# Fitting a minibinder to an oxidoreductase surface

How does a small helical protein grip a surface where greasy side chains sit among acids and exposed backbone? It has to cover the nonpolar parts without stranding polar groups away from water. That is the problem posed by this site on a Clostridiaceae protein of the pyridine nucleotide-disulphide oxidoreductase family.

Target sequence: MIKEKVLDLANHISNKKRGSKNEIKATDPEYMILELVVTNEMAEVALCMEIRKKVTAKEIAPLCGKALEETTKRLLELAEAGVCFVNQVDGIDIFWYDTWVPGIMEMMVNNKKNVKKYPQIARAFEAYGRVR

Starting binder, 64 residues: SDDEAERIVRLLFREMVRMLREFPPGSPEARRTIRLFRRVLRKLKEKYPNVDPEIYRQMEELLQ

All structures and binding effects here come from computation, and none has been measured. Each candidate is compared with the parent sequence, the best design so far, and passes on its changes only if it comes out ahead. Target residues are always labelled as such; all others are the binder's.

## The two contact helices

Problem: What do I8->L and E22->T in helix 1 do alongside L36->W in helix 2?

Solution: Computed binding goes down sharply. The binder adopts a different pose, in which W36 lies against target M105, having left the place L36 holds among target I33, G82 and W100. L8 gains contacts, while T22 loses target P102. Tryptophan may be too bulky here, though it is not tested alone.

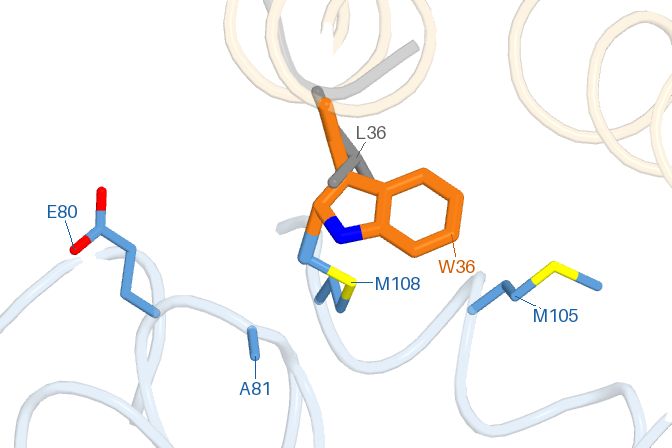
L36->W near target E80, A81, M105 and M108, with the old side chain gray, the new one orange and the target blue. Here and below, any dashes link polar atoms that lie close in one sampled model; the text goes by what most predictions agree on, which may be fewer bonds.

Problem: How does M19->L fare with L36->R?

Solution: The pair is predicted to bind far worse, and no reliable pose emerges. In the parent sequence, both residues rest on target W100. Putting arginine's charge into this nonpolar patch is a plausible cost, but M19->L may contribute.

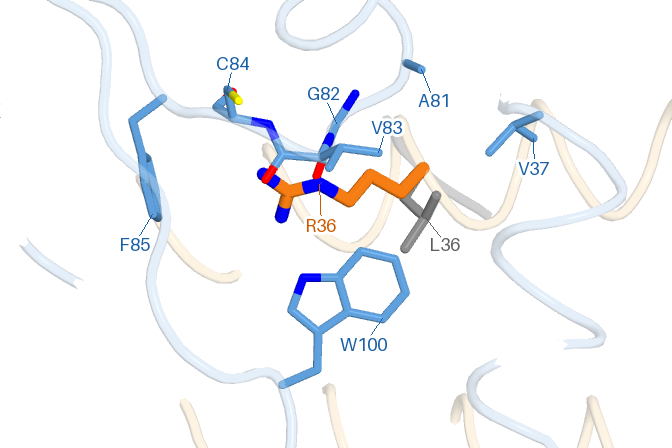
L36->R overlaid on the earlier pose, near target V37, G82 and W100.

Problem: What does E22->W do alone?

Solution: It is predicted to strengthen binding and enters the parent sequence. E22 meets only target P102; after a shift in pose, W22 also reaches target E106 and F125. The broad ring probably covers surface that glutamate cannot.

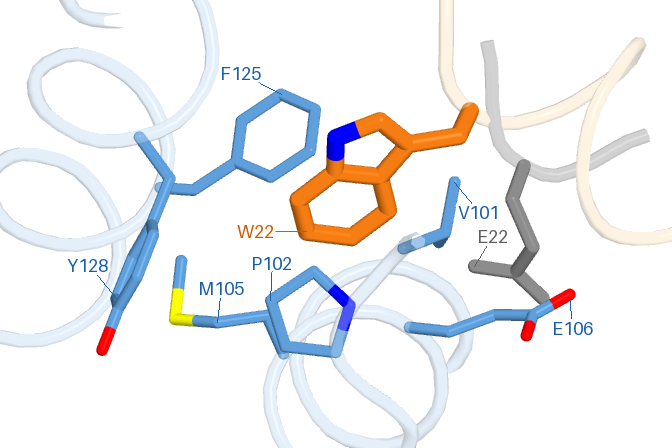
E22->W among target P102, E106 and F125.

Problem: What follows from I8->L and L12->M, a turn apart in helix 1?

Solution: They are predicted to be very damaging. M12 keeps leucine's partners, target P29, M32 and I33, and L8 leans on target M32. New contacts appear elsewhere, but K47 loses its salt bridge to target E35. That loss and methionine's flexibility may matter, though the contacts hardly explain so large a drop.

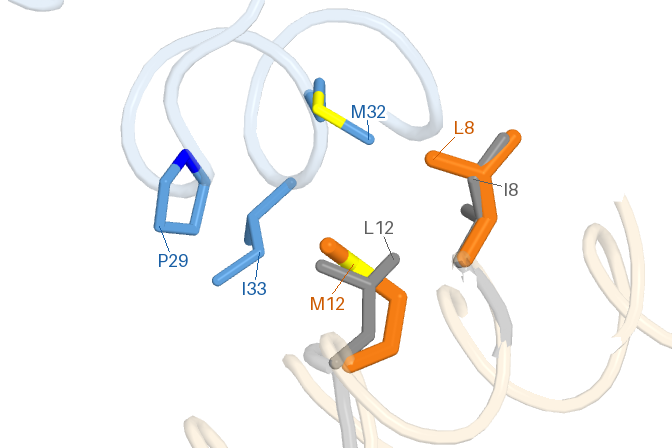
L12->M and I8->L beside target P29, M32 and I33.

Problem: What happens when three arginines are replaced through R18->S, R32->A and R39->Y?

Solution: The candidate comes out far behind in the prediction, with no trustworthy placement. In the parent sequence, R18 only grazes the target, but R32 lies on target G82 and F85, and R39 on target V37 and A81. Arginine's long stem offers packing that alanine cannot, which is one possible cause.

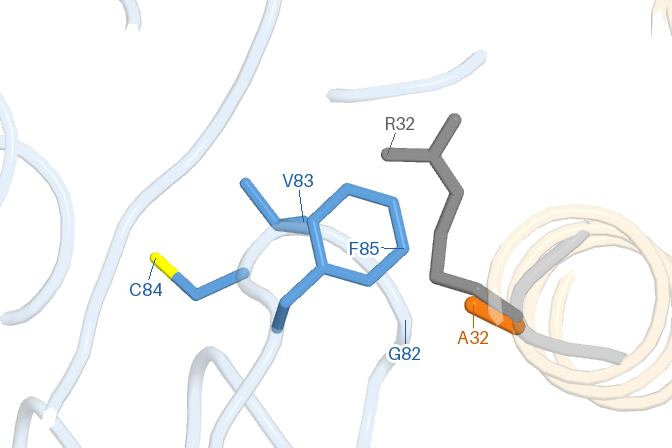
R32->A overlaid on the earlier pose, beside target G82 and F85.

## The binder's loop and the target's strands

Problem: What about E15->V, W22->A, F23->V and P28->Y, from helix 1 through the loop into helix 2?

Solution: The set is predicted to bind better and is carried forward. The pose shifts, and Y28 covers target F85 and W96, hydrogen bonding to the backbone of target V86, where proline merely brushed target F85. V15 adds target I104, and V23 makes no lasting contact. A22 gives up tryptophan's packing, so that ring is evidently dispensable in this combination.

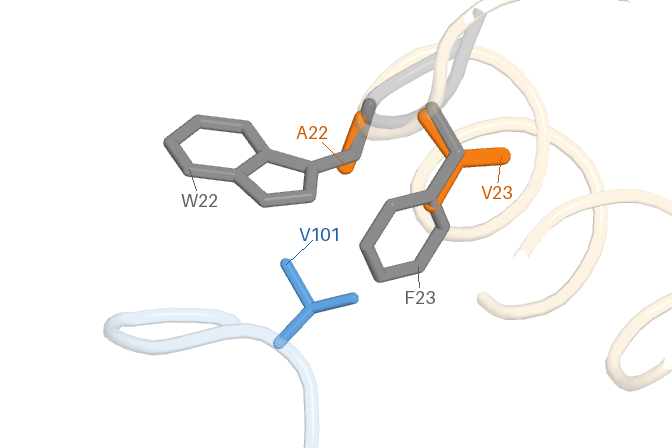
W22->A and F23->V near target V101.

Problem: How do R32->I in helix 2 and L62->Y in helix 3 compare?

Solution: Computed binding goes down. I32 retains target G82 and F85, but Y62 loses leucine's contact with target Y128, and the shifted pose draws L36 off target I33. Either loss could outweigh the extra nonpolar character at position 32.

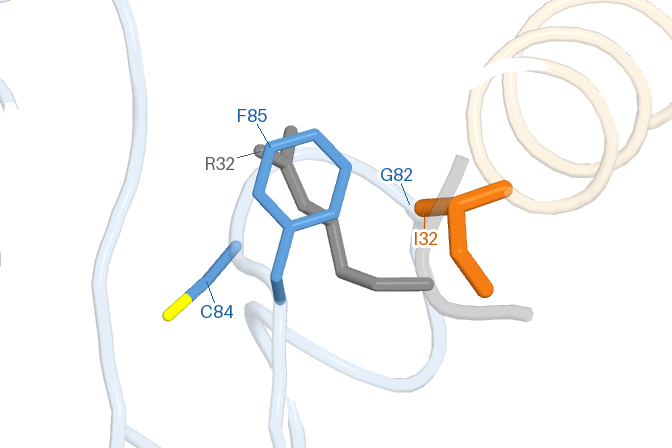
R32->I against target G82, C84 and F85.

Problem: What comes of V15->E, V23->Y and R39->N?

Solution: They are predicted to be advantageous and join the parent sequence. Where R39 rested on target A81, N39 hydrogen bonds to the backbone of target E80 and A81. A short amide seems well suited to that exposed backbone, although credit cannot be separated. In the adjusted pose, E15 keeps only target P29, Y23 skims target T99, and R35 trades a backbone hydrogen bond to target A79 for packing on target G82.

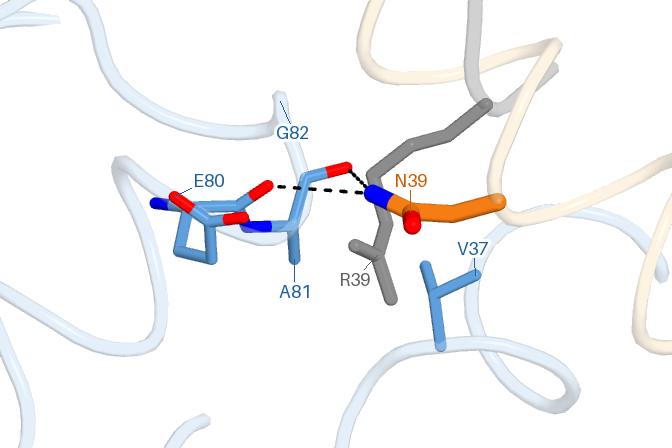
R39->N beside target E80, A81 and G82.

Problem: What is the effect of R21->E in helix 1 with E29->Y in helix 2?

Solution: The pair is predicted to be tolerated, without a gain, so the parent sequence stays. Y29 keeps target F85 and adds a hydrogen bond to target D98, while E21 loses arginine's packing on target A124. These effects may cancel, or both may be small.

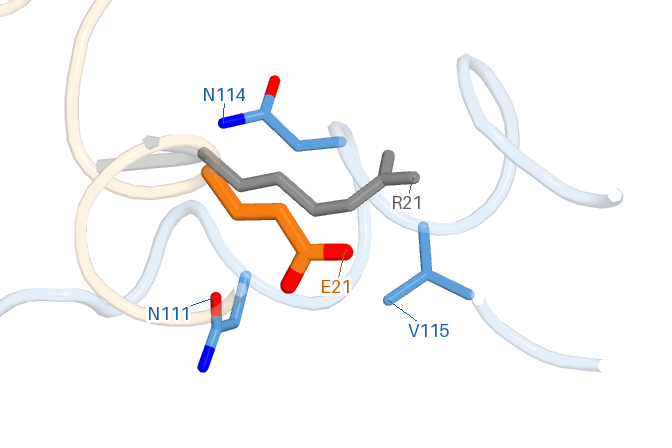
R21->E near target N111, N114 and V115.

Problem: What do Y28->E and A30->H do at the start of helix 2?

Solution: This candidate comes out ahead in the prediction and becomes the parent sequence. Position 28 touches target F85 before and after, and position 30 has no steady partner, so contacts leave the gain unexplained. Glutamate near a helix's amino end can stabilize it, which may help.

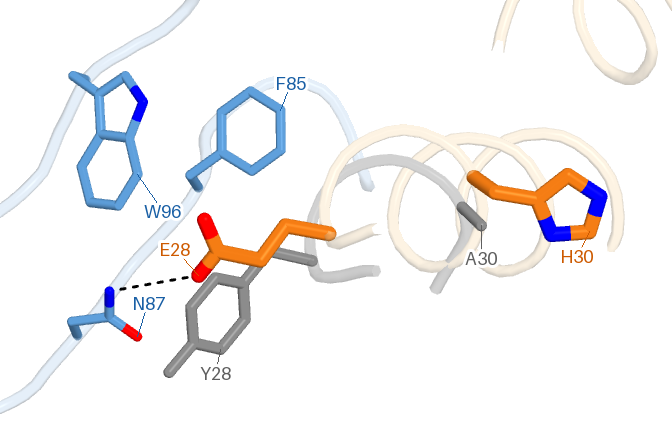
Y28->E and A30->H, with target F85, N87 and W96.

## The rim and the central patch

Problem: How does the binder respond to L11->E, E29->D and K47->N?

Solution: The trio is predicted to weaken binding greatly. As the pose moves, E11 nearly leaves target P29, D29 sits near the like charge of target D98, and N47 cannot keep lysine's salt bridge to target E35. Losing both a nonpolar contact and a charge pair probably outweighs a new hydrogen bond from R32 to the backbone of target G82.

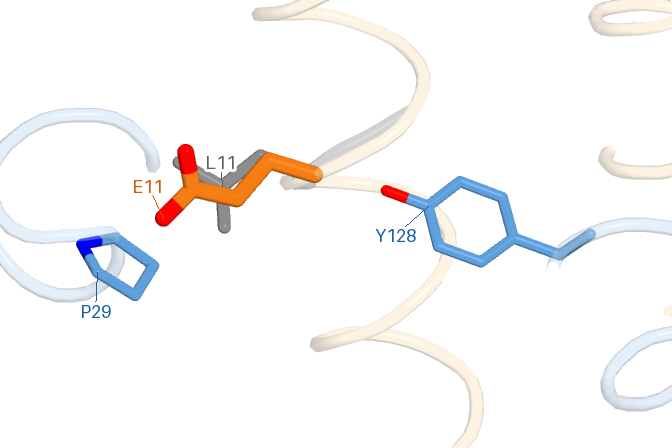
L11->E near target P29 and Y128.

Problem: What do I8->W and R18->E bring to helix 1?

Solution: They are predicted to bind worse. W8 reaches target T27 and M32, more than isoleucine does, and position 18 stays clear of the target. The pose shifts and Y23 gains target P102, so the contacts offer no clear reason for the decline.

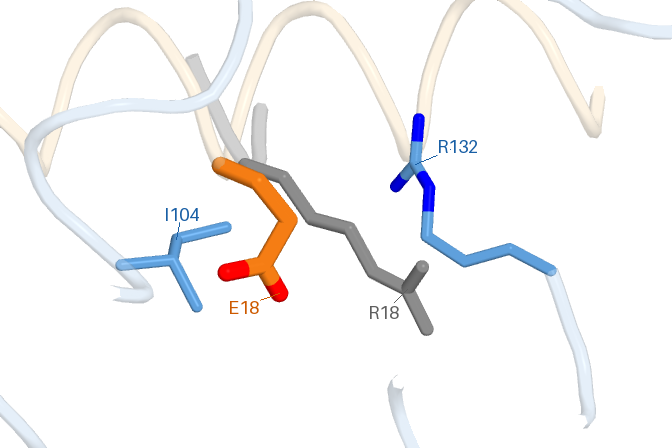
R18->E with target I104 and R132.

Problem: What does Y23->F, removing a hydroxyl from the loop, do alone?

Solution: Computed binding is essentially unchanged, and Y23 stays. F23 swaps a glancing contact with target T99 for packing on target P102, and the repositioned backbone hydrogen bonds to target N110 and N114. These added contacts apparently bring little net benefit.

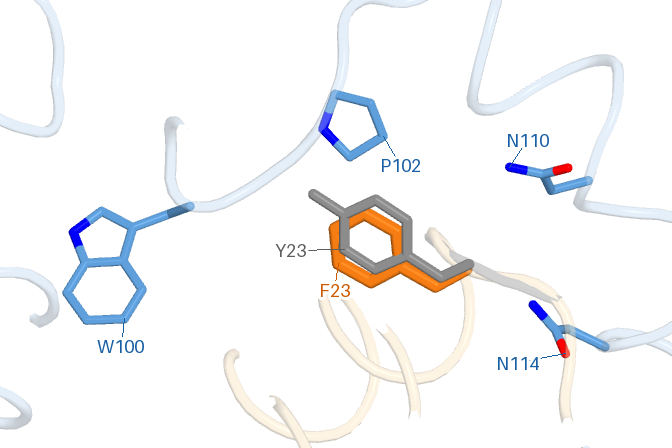
Y23->F near target W100, P102, N110 and N114.

Problem: And if Y23->F comes with E28->P and E29->D?

Solution: The prediction is again level with the parent sequence, which is retained. The pose shifts and F23 finds target P102 and N114 once more. P28 and D29 both still touch target F85, suggesting that this edge accepts varied side chains.

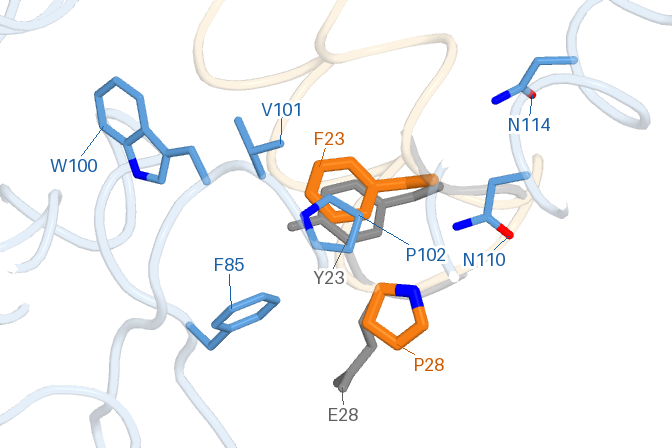
Y23->F and E28->P, with target F85, P102 and N114.

Problem: How does L12->I fare with E29->D?

Solution: The changes are predicted to be tolerated, with no advantage, and are not kept. I12 holds target M32 and I33 but loses target P29, while D29 stays on target F85. R21 gains target I121, and R32 bonds to the backbone of target G82. Another branched nonpolar residue seems adequate at position 12.

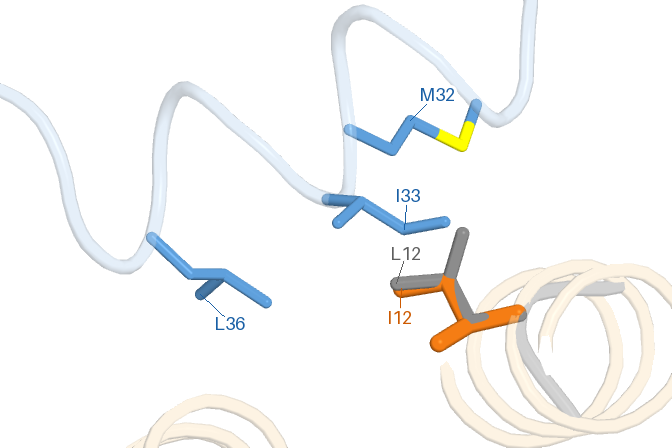
L12->I beside target M32, I33 and L36.

Problem: What results from R18->E, E28->P, L36->Y and F37->L?

Solution: The combination is predicted to weaken binding. Y36 keeps leucine's partners and adds target L34, V37 and V83, but the pose shifts and L37 loses phenylalanine's contact with target I33. E18 and P28 touch the target only lightly. The larger ring may crowd the patch, though the other changes prevent a firm assignment.

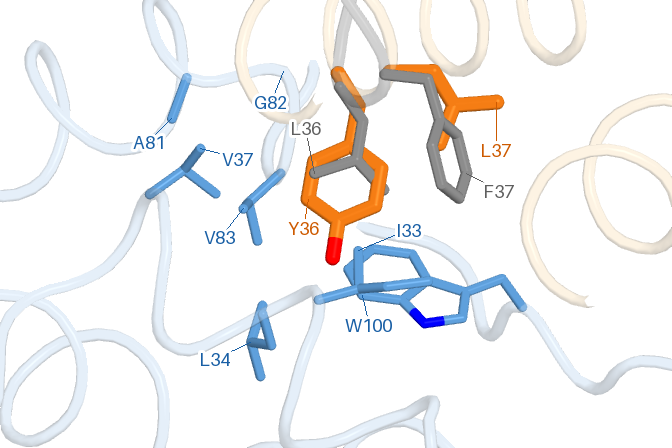
L36->Y and F37->L among target I33, V37, G82 and W100.

## The interface as a whole

The best design is the parent sequence established by Y28->E and A30->H. It has a confidently modelled interface and is predicted to bind far better than the start, from which it differs by E22->A, F23->Y, P28->E, A30->H and R39->N.

Final sequence: SDDEAERIVRLLFREMVRMLRAYPPGSEEHRRTIRLFRNVLRKLKEKYPNVDPEIYRQMEELLQ

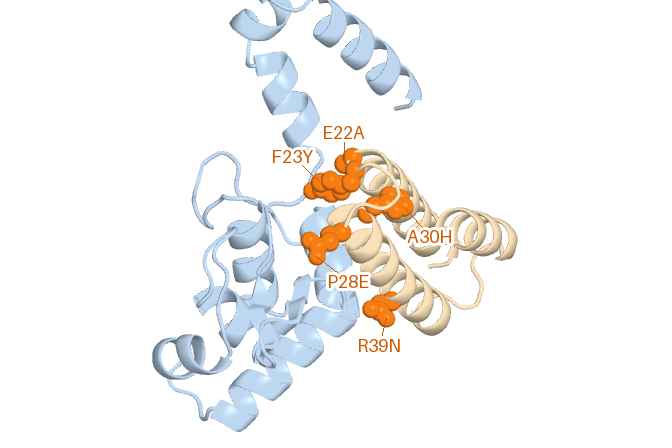
The final complex, with the target pale blue, the binder pale orange and side chains that differ from the start as orange spheres.

The predictions favor a nonpolar center: L11 and L12 on target P29, with L12 also covering target M32 and I33, M19 on target W100, F37 on target I33, and L36 among target I33, G82 and W100. Isoleucine appears acceptable at position 12.

Around that center, they favor long side chains that can pack and still reach water: E15 on target P29 and I33, R32 and R35 over target G82, and K43 beside L44 on target L36. N39 supplies an amide for the backbone of target E80 and A81, and K47 a positive charge for target E35. Positions 28 and 29, over target F85, are more permissive.

The predictions argue against bulk or charge at position 36, an acid at 11, replacing I8 or R32, and losing the K47 salt bridge, although each warning comes from combined changes. Extra contacts alone are an unreliable guide, since several candidates gain them without any rise in computed binding.